A binder at this site has to cover exposed aromatic and aliphatic side chains while accommodating the charged ones around them, mostly lysines. The surface is largely helical and belongs to a DUF3347 domain-containing protein from Bacteriovoracales.

Target sequence, which may be a single domain of the protein: MDHSKMDHSKMDHSKMKHGKMDKMSKKGGRKSLSEGTKKSVVNALEANEELHNSFFKYDGKKVEAAAKKLKEAIDGIEDSEVSKLLKFSKAKLGQIKASNSRDDNNQNYHLVSMALIHVVNTYDVGEKYNAYSCPMVKKKWVQNSKKMAKVHNPYAPNMPHCGSKDTNH

Starting design, a 71-residue minibinder: DESEQLARDMREFLIELMKDLAREIEEADDREEAEREARDEIDDLLTFVPPSLRDEIRRAFRRMLRELRRR

Predicted complex (target, then binder):
């Protein structure tokens, strides 16, 4: 019983054939995801770009709103393994509030970011996203390296370029 | 080496997670329920951890709970 919903009109299987095991092949040492799961994870990483960005001209209401968008994007991820990995992150995103201090929101975002780093390092989500860290603040984040060539540290607004790129996807 | 880095990153994540869970347990109204929820979260994430690391993380979690009970 073959899947005919590999999307659509144009099947890369050509059809899907049935080289289904080829979809599970690693690329660059990372696990493959189904096309639908990859789209939903990339959608979550795009929502994370907005949240990352909201820390620079820090406005707690914008930070909270972007955190909600990321939480909703994670809800849209259909793969049970990735969803389980990010379950804790959804809880922490719900704790990012305009009423919190920036330090509390930084810490919650750091915990979210560590889970996202595991995702981008384990699964092939493309080559736009890399892990970053700063030893001064001892926190990590995910950044779109194609849009932002320089380090953009969301935790240290006085030193926004403090840190280093830890991966090269 | 990427495999080693991934394991080190997951270990670091679980350690930070346990620190956060300890604060949640200390602040909880129902401490037994909070400990149970924390255990469930750790167990979920241990499915992503190599077997060689699982016992280490379980021992660290039990030690954390013991220290919380003693303050």
């Amino acid at each position: 019983m073959d899947h005919s919903k590999m999307d659509h009109s144009k099947m890369d299987h050509s059809k899907m054939k049935h080289g289904k095991m080829d979809k599970m092949s690693k690329k660059g040492g990372r696990k493959s995801l189904s096309e639908g799961t990859k789209k939903s994870v990339v959608n979550a990483l795009e929502a994370n770009e907005e949240l990352h960005n909201s820390f620079f001209k820090y406005d707690g209401k914008k930070v909270e709103a972007a955190a909600k968008k990321l939480k909703e994007a994670i809800d849209g991820i259909e793969d049970s393994e990735v969803s389980k990995l990010l379950k804790f992150s959804k809880a922490k995103l719900g704790q990012i509030k305009a009423s919190n201090s920036r330090d509390d929101n930084n810490q919650n975002y750091h915990l979210v970011s560590m889970a996202l780093i595991h995702v981008v390092n384990t699964y092939d989500v493309g080559e736009k996203y890399n892990a970053y860290s700063c030893p001064m603040v001892k926190k990590k984040w995910v950044q779109n390296s194609k849009k932002m060539a320089k380090v953009h540290n969301p935790y240290a607004p006085n030193m926004p370029h403090c840190g280093s790129k830890d991966t090269n996807h | 080496d990427e495999s080693e880095q991934l394991a080190r990153d997951m270990r670091e994540f679980l350690i930070e997670l346990m620190k956060d869970l300890a604060r949640e347990i200390e602040e909880a109204d129902d401490r037994e329920e909070a400990e149970r929820e924390a255990r469930d979260e750790i167990d979920d994430l241990l499915t992503f951890v190599p077997p060689s690391l699982r016992d280490e993380i379980r021992r660290a979690f039990r030690r954390m709970l013991r220290e919380l009970r003693r303050r």

Nothing here is measured; all structures and outcomes are computed predictions. Edits are always to the binder, and each mutant is made from and compared with the running best, initially the starting design. That design lays helix 1 across target Phe88, Met114, Ala115 and His118, while helix 2 meets the target from Glu81 to Phe88.

As for F13W, the binder is predicted to end up binding far worse. Phe13, on binder helix 1, rests against target Phe88, Met114 and Ala115. Tryptophan reaches the same residues, but the binder sits differently, which suggests that the larger ring is hard to accommodate in this version of the interface. The edit is dropped.

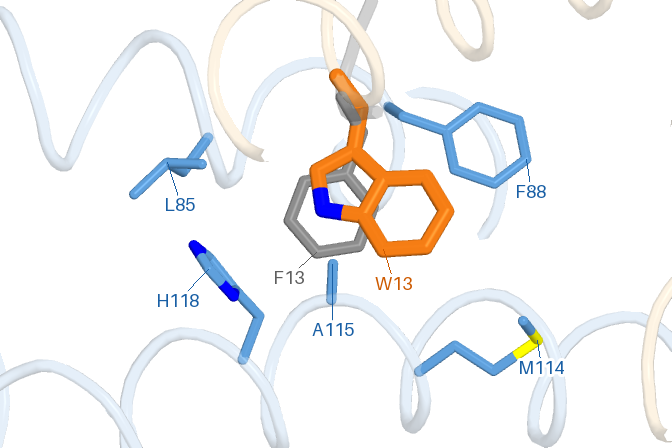
F13W near target Phe88, Met114 and Ala115, with the old binder laid onto the new pose, the old side chain gray, the new one orange and target residues blue. Each close-up shows one of several predicted models, with close polar atoms joined by dashes; the discussion ignores those that don't recur across predictions.

For this binder, D9N with M10E is expected to hinder binding greatly. On binder helix 1, Asp9 forms a salt bridge with target Lys140, and Met10 lies against target His118. The mutant has no reliable placement. Neutralizing the aspartate or putting a charge in place of methionine could each be responsible, and neither edit is kept.

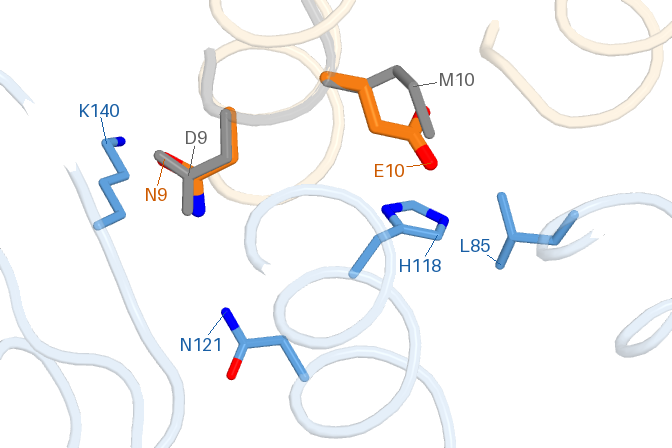
D9N and M10E laid onto the earlier pose, with target Leu85, His118, Asn121 and Lys140.

When L6E and F13L are introduced, the modelled complex is weaker. Binder Leu6 touches target Asn121, whereas Glu6, in an altered pose, meets target Phe88, pairs with Lys92 and hydrogen-bonds to Gln95. Of the phenylalanine's target partners, binder Leu13 retains only Ala115. The new polar contacts apparently do not repay the rearrangement, and the pair is discarded.

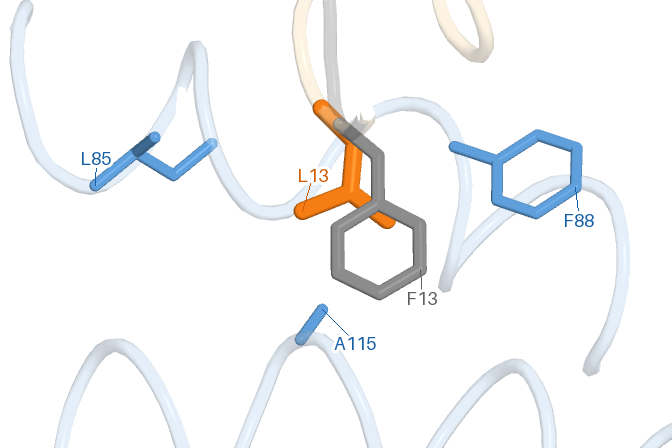
F13L near target Leu85, Phe88 and Ala115, with the old binder laid onto the new pose.

When F13L and F48G are applied, predicted contact with the target weakens sharply. Phe48, on binder helix 2, covers target Glu81, Lys84 and Leu85, so each helix loses an interface ring. Glycine also tends to destabilize helices. With no dependable pose for the mutant, these remain possible causes, and the running best stands.

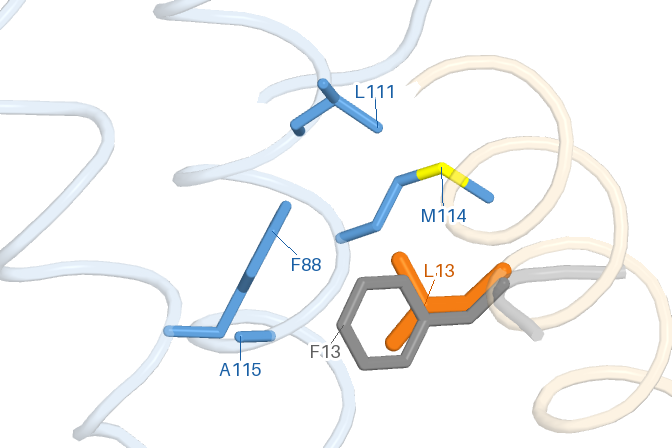
F13L superposed on the earlier pose, with target Phe88, Leu111, Met114 and Ala115.

As a result of E12I and F48I, computed affinity decreases steeply. Binder Glu12, on helix 1, touches target Met114 and pairs with Lys140. Isoleucine cannot form that salt bridge, and its short, branched shape may be a poor substitute for binder Phe48. The mutant's placement is uncertain, and both edits are dropped.

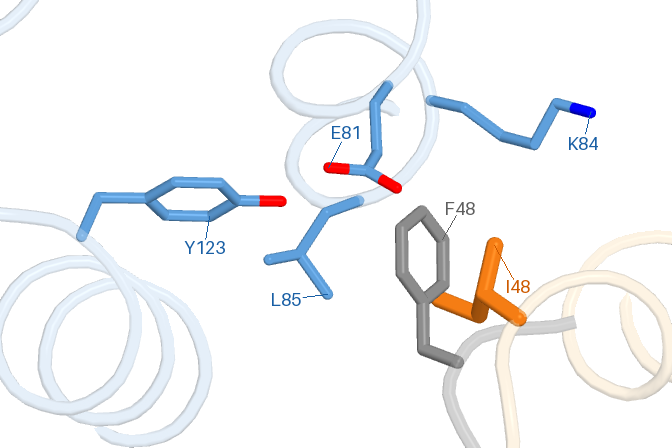
F48I laid onto the earlier pose, with target Glu81, Lys84, Leu85 and Tyr123.

The mutant carrying E12K and R23K has predicted affinity similar to the running best. Binder Lys12 stays against target Met114 but loses the Lys140 salt bridge, which therefore looks dispensable here. Binder Arg23 only grazes target Gln107, and Lys23 has no lasting partner. Elsewhere, binder Glu16 trades target Met114 for a hydrogen bond to His110, and binder Glu41 leaves target Phe88. Neither edit is carried forward.

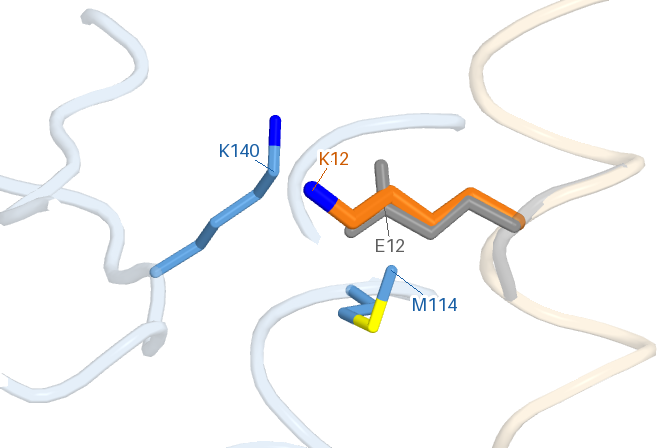
E12K beside target Met114 and Lys140, with the old binder laid onto the new pose.

As for F13H with E16H, the binder is expected to end up binding much worse. Binder Phe13 and Glu16, a helical turn apart, both touch target Met114. The mutant cannot be placed with confidence. A polar imidazole may suit the greasy surroundings of position 13 poorly, though the edits are not separated. Both are discarded.

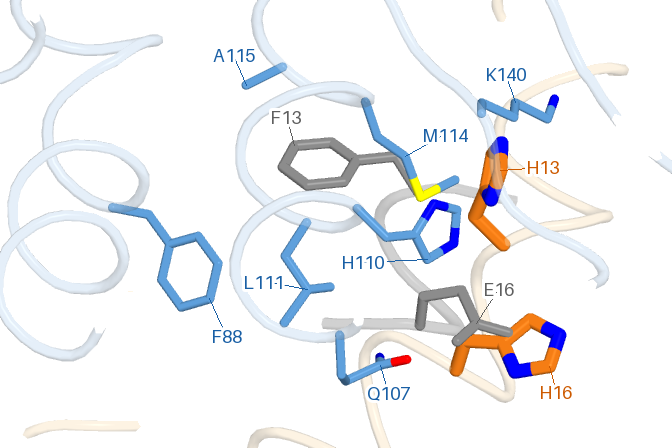
F13H and E16H laid onto the earlier pose, with target Phe88, His110, Met114 and Ala115.

For this binder, D20E is predicted to help binding greatly. Asp20, on binder helix 1, pairs with target Lys92 and touches Leu111. Glutamate keeps both interactions and also settles against target Phe88 and Lys92. Its extra methylene plausibly adds reach and nonpolar surface without sacrificing the charge. This mutant becomes the running best.

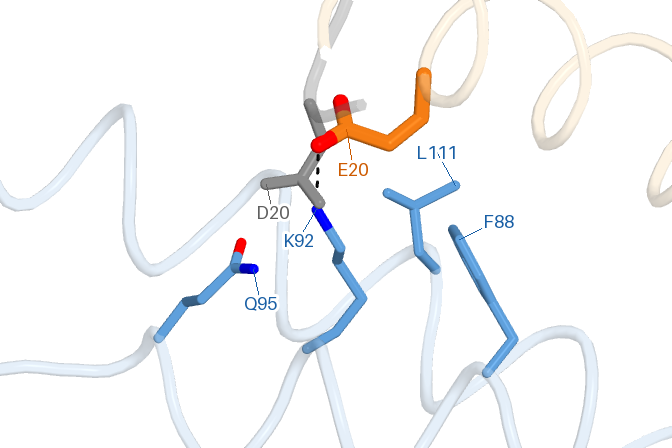
D20E among target Phe88, Lys92, Gln95 and Leu111.

When F13L is introduced alone, the modelled complex is about as tight as before. Binder Phe13 now touches target Met114 and Ala115, and leucine adds Phe88. Binder Leu6, Leu17 and Leu45 gain target His118, Leu111 and Phe88 respectively, but binder Glu20 loses its salt bridge. An aliphatic side chain seems sufficient in this background, although the edit is not kept.

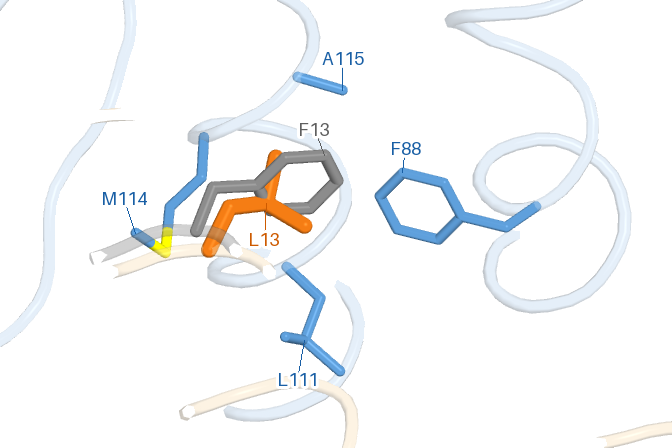
F13L among target Phe88, Leu111, Met114 and Ala115.

When M10Y and D44E are applied, contact with the target is expected to weaken greatly. Binder Tyr10 keeps methionine's contact with target His118 and adds Leu85. On helix 2, binder Asp44 rests against target Lys84, while Glu44 instead pairs with target Lys87. These contacts do not explain the loss. Both edits are dropped.

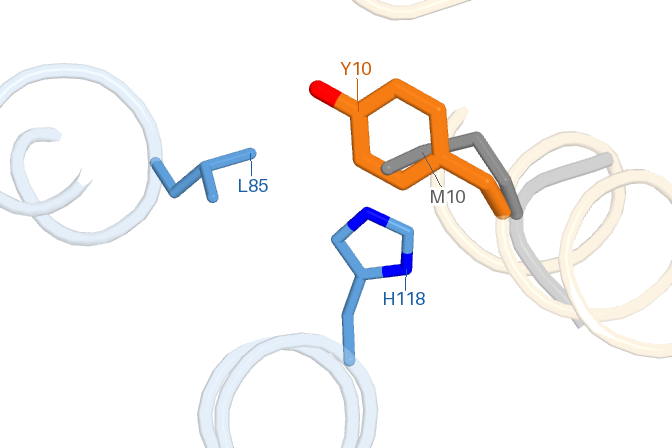
M10Y beside target Leu85 and His118.

As a result of E2D and E41N, predicted affinity increases. Near the binder's N terminus, Glu2 brushes target Lys26, and Asp2 has no steady partner. On helix 2, binder Glu41 lies against target Phe88, whereas Asn41 only skims that ring and target Lys87. Removing a charge beside a hydrophobic ring may help, but neither edit is tested alone. Both enter the running best.

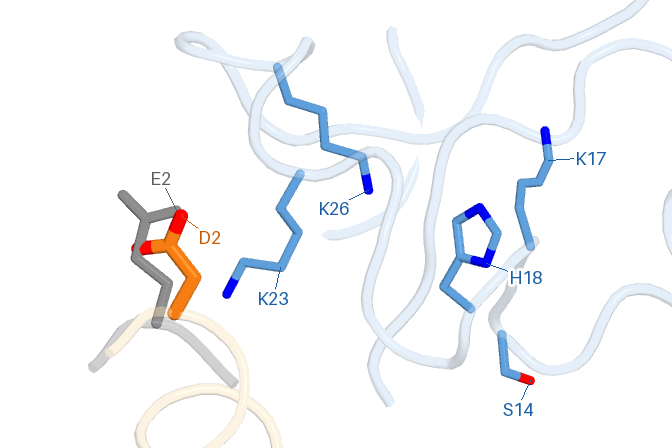
E2D with target Lys17, His18, Lys23 and Lys26.

The E16P mutant has far lower computed affinity than the running best. Binder Glu16 touches target Met114, and with proline no trustworthy pose emerges. Proline lacks a backbone amide hydrogen and probably disrupts helix 1 in the middle of its binding face. The edit is discarded.

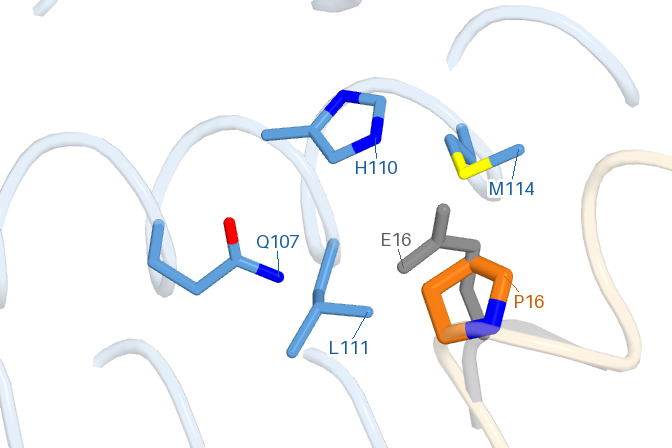
E16P laid onto the earlier pose, with target Gln107, His110, Leu111 and Met114.

As for S3A with E24D, the binder is predicted to end up binding worse. On helix 1, neither serine nor alanine at position 3 holds a target contact, and either acid at position 24 pairs with target Lys92. The contacts leave the decline unexplained, though aspartate's lower helix propensity could contribute. The running best is unchanged.

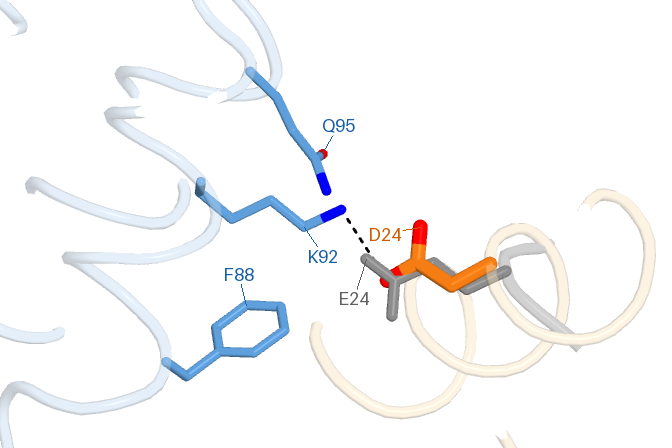
E24D near target Phe88, Lys92 and Gln95.

For this binder, S3R with D9H is expected to help binding. Binder position 3 still has no regular partner. Binder Asp9 by now only grazes target Asn121 and Lys140, whereas histidine hydrogen-bonds to the backbone of target Met114 and nestles against Met114, Ile117 and His118. Binder Glu16 loses its contact with target Met114. A ring that both packs and hydrogen-bonds could explain the gain, but an effect of arginine is not excluded. Both edits are carried forward.

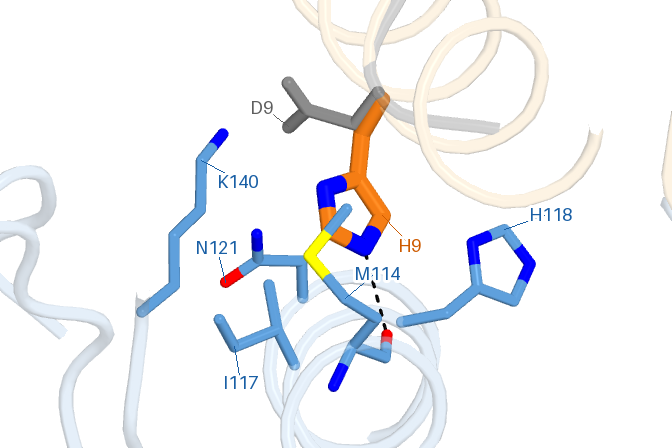
D9H among target Met114, Ile117, His118, Asn121 and Lys140.

When L6I and E12W are introduced, the modelled complex is essentially no different in strength. Binder Ile6 keeps target Asn121 and swaps His118 for Thr122. Binder Trp12 gives up the salt bridge and lies against target Met114, Lys138 and Lys140. Binder His9 leaves target His118 to touch and hydrogen-bond with Lys140, and binder Thr47 meets target Lys84. The exchanges appear to cancel, and neither edit is kept.

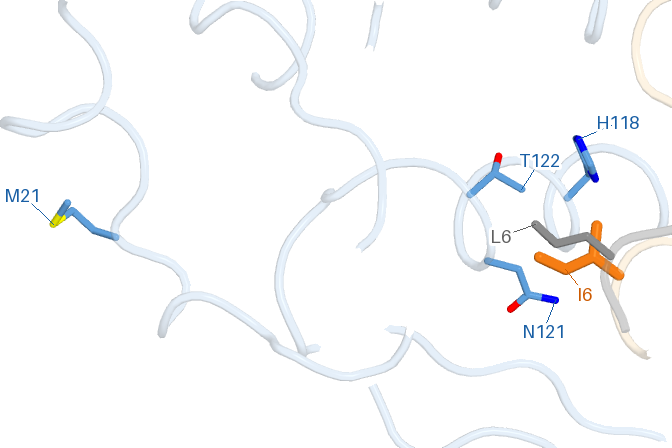
L6I near target Met21, His118, Asn121 and Thr122.

When D2P and F13W are applied, predicted binding persists about unchanged. Neither Asp2 nor Pro2 of the binder steadily engages the target. Binder Trp13 keeps target Met114 and Ala115 and adds Leu85 and His118. Binder Glu20 and Leu21 gain target Phe88, while binder Leu6 and Glu12 lose target His118 and Met114 respectively. Given the earlier F13W result, tolerance of tryptophan seems to depend on the surrounding sequence. The pair is not retained.

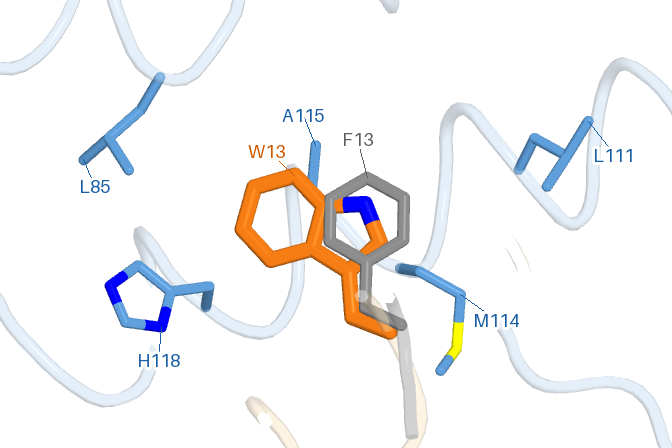
F13W among target Leu85, Leu111, Met114, Ala115 and His118.

The overall best design carries E2D, S3R, D9H, D20E and E41N. It is predicted to bind far better than the start, with a confidently modelled interface.

Final sequence: DDREQLARHMREFLIELMKELAREIEEADDREEAEREARDNIDDLLTFVPPSLRDEIRRAFRRMLRELRRR

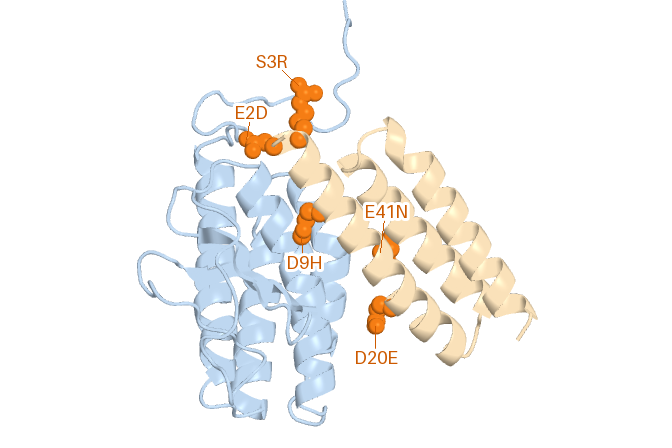
The whole final complex, with the target pale blue, the binder pale orange and side chains that differ from the start as orange spheres.

The predictions favor a hydrophobic binding face edged with acids. Binder Leu6, Met10, Phe13 and Leu17 cover target His118, Met114, Ala115 and Phe88, while binder Leu45 and Phe48 cover the area around target Leu85. Position 13 accepts leucine or tryptophan in some backgrounds. The clearest preference is glutamate at binder position 20, which joins binder Glu24 in pairing with target Lys92. Binder Asp44 pairs with target Lys87, whereas position 12 need not be acidic. Histidine at 9 and neutral asparagine at 41 are favored, each alongside a companion edit.

The predictions argue against proline at binder position 16. Less certainly, because the edits come in pairs, they disfavor glutamate at 6, glutamate or tyrosine at 10, histidines at 13 and 16, aspartate at 24, and glycine or isoleucine at 48.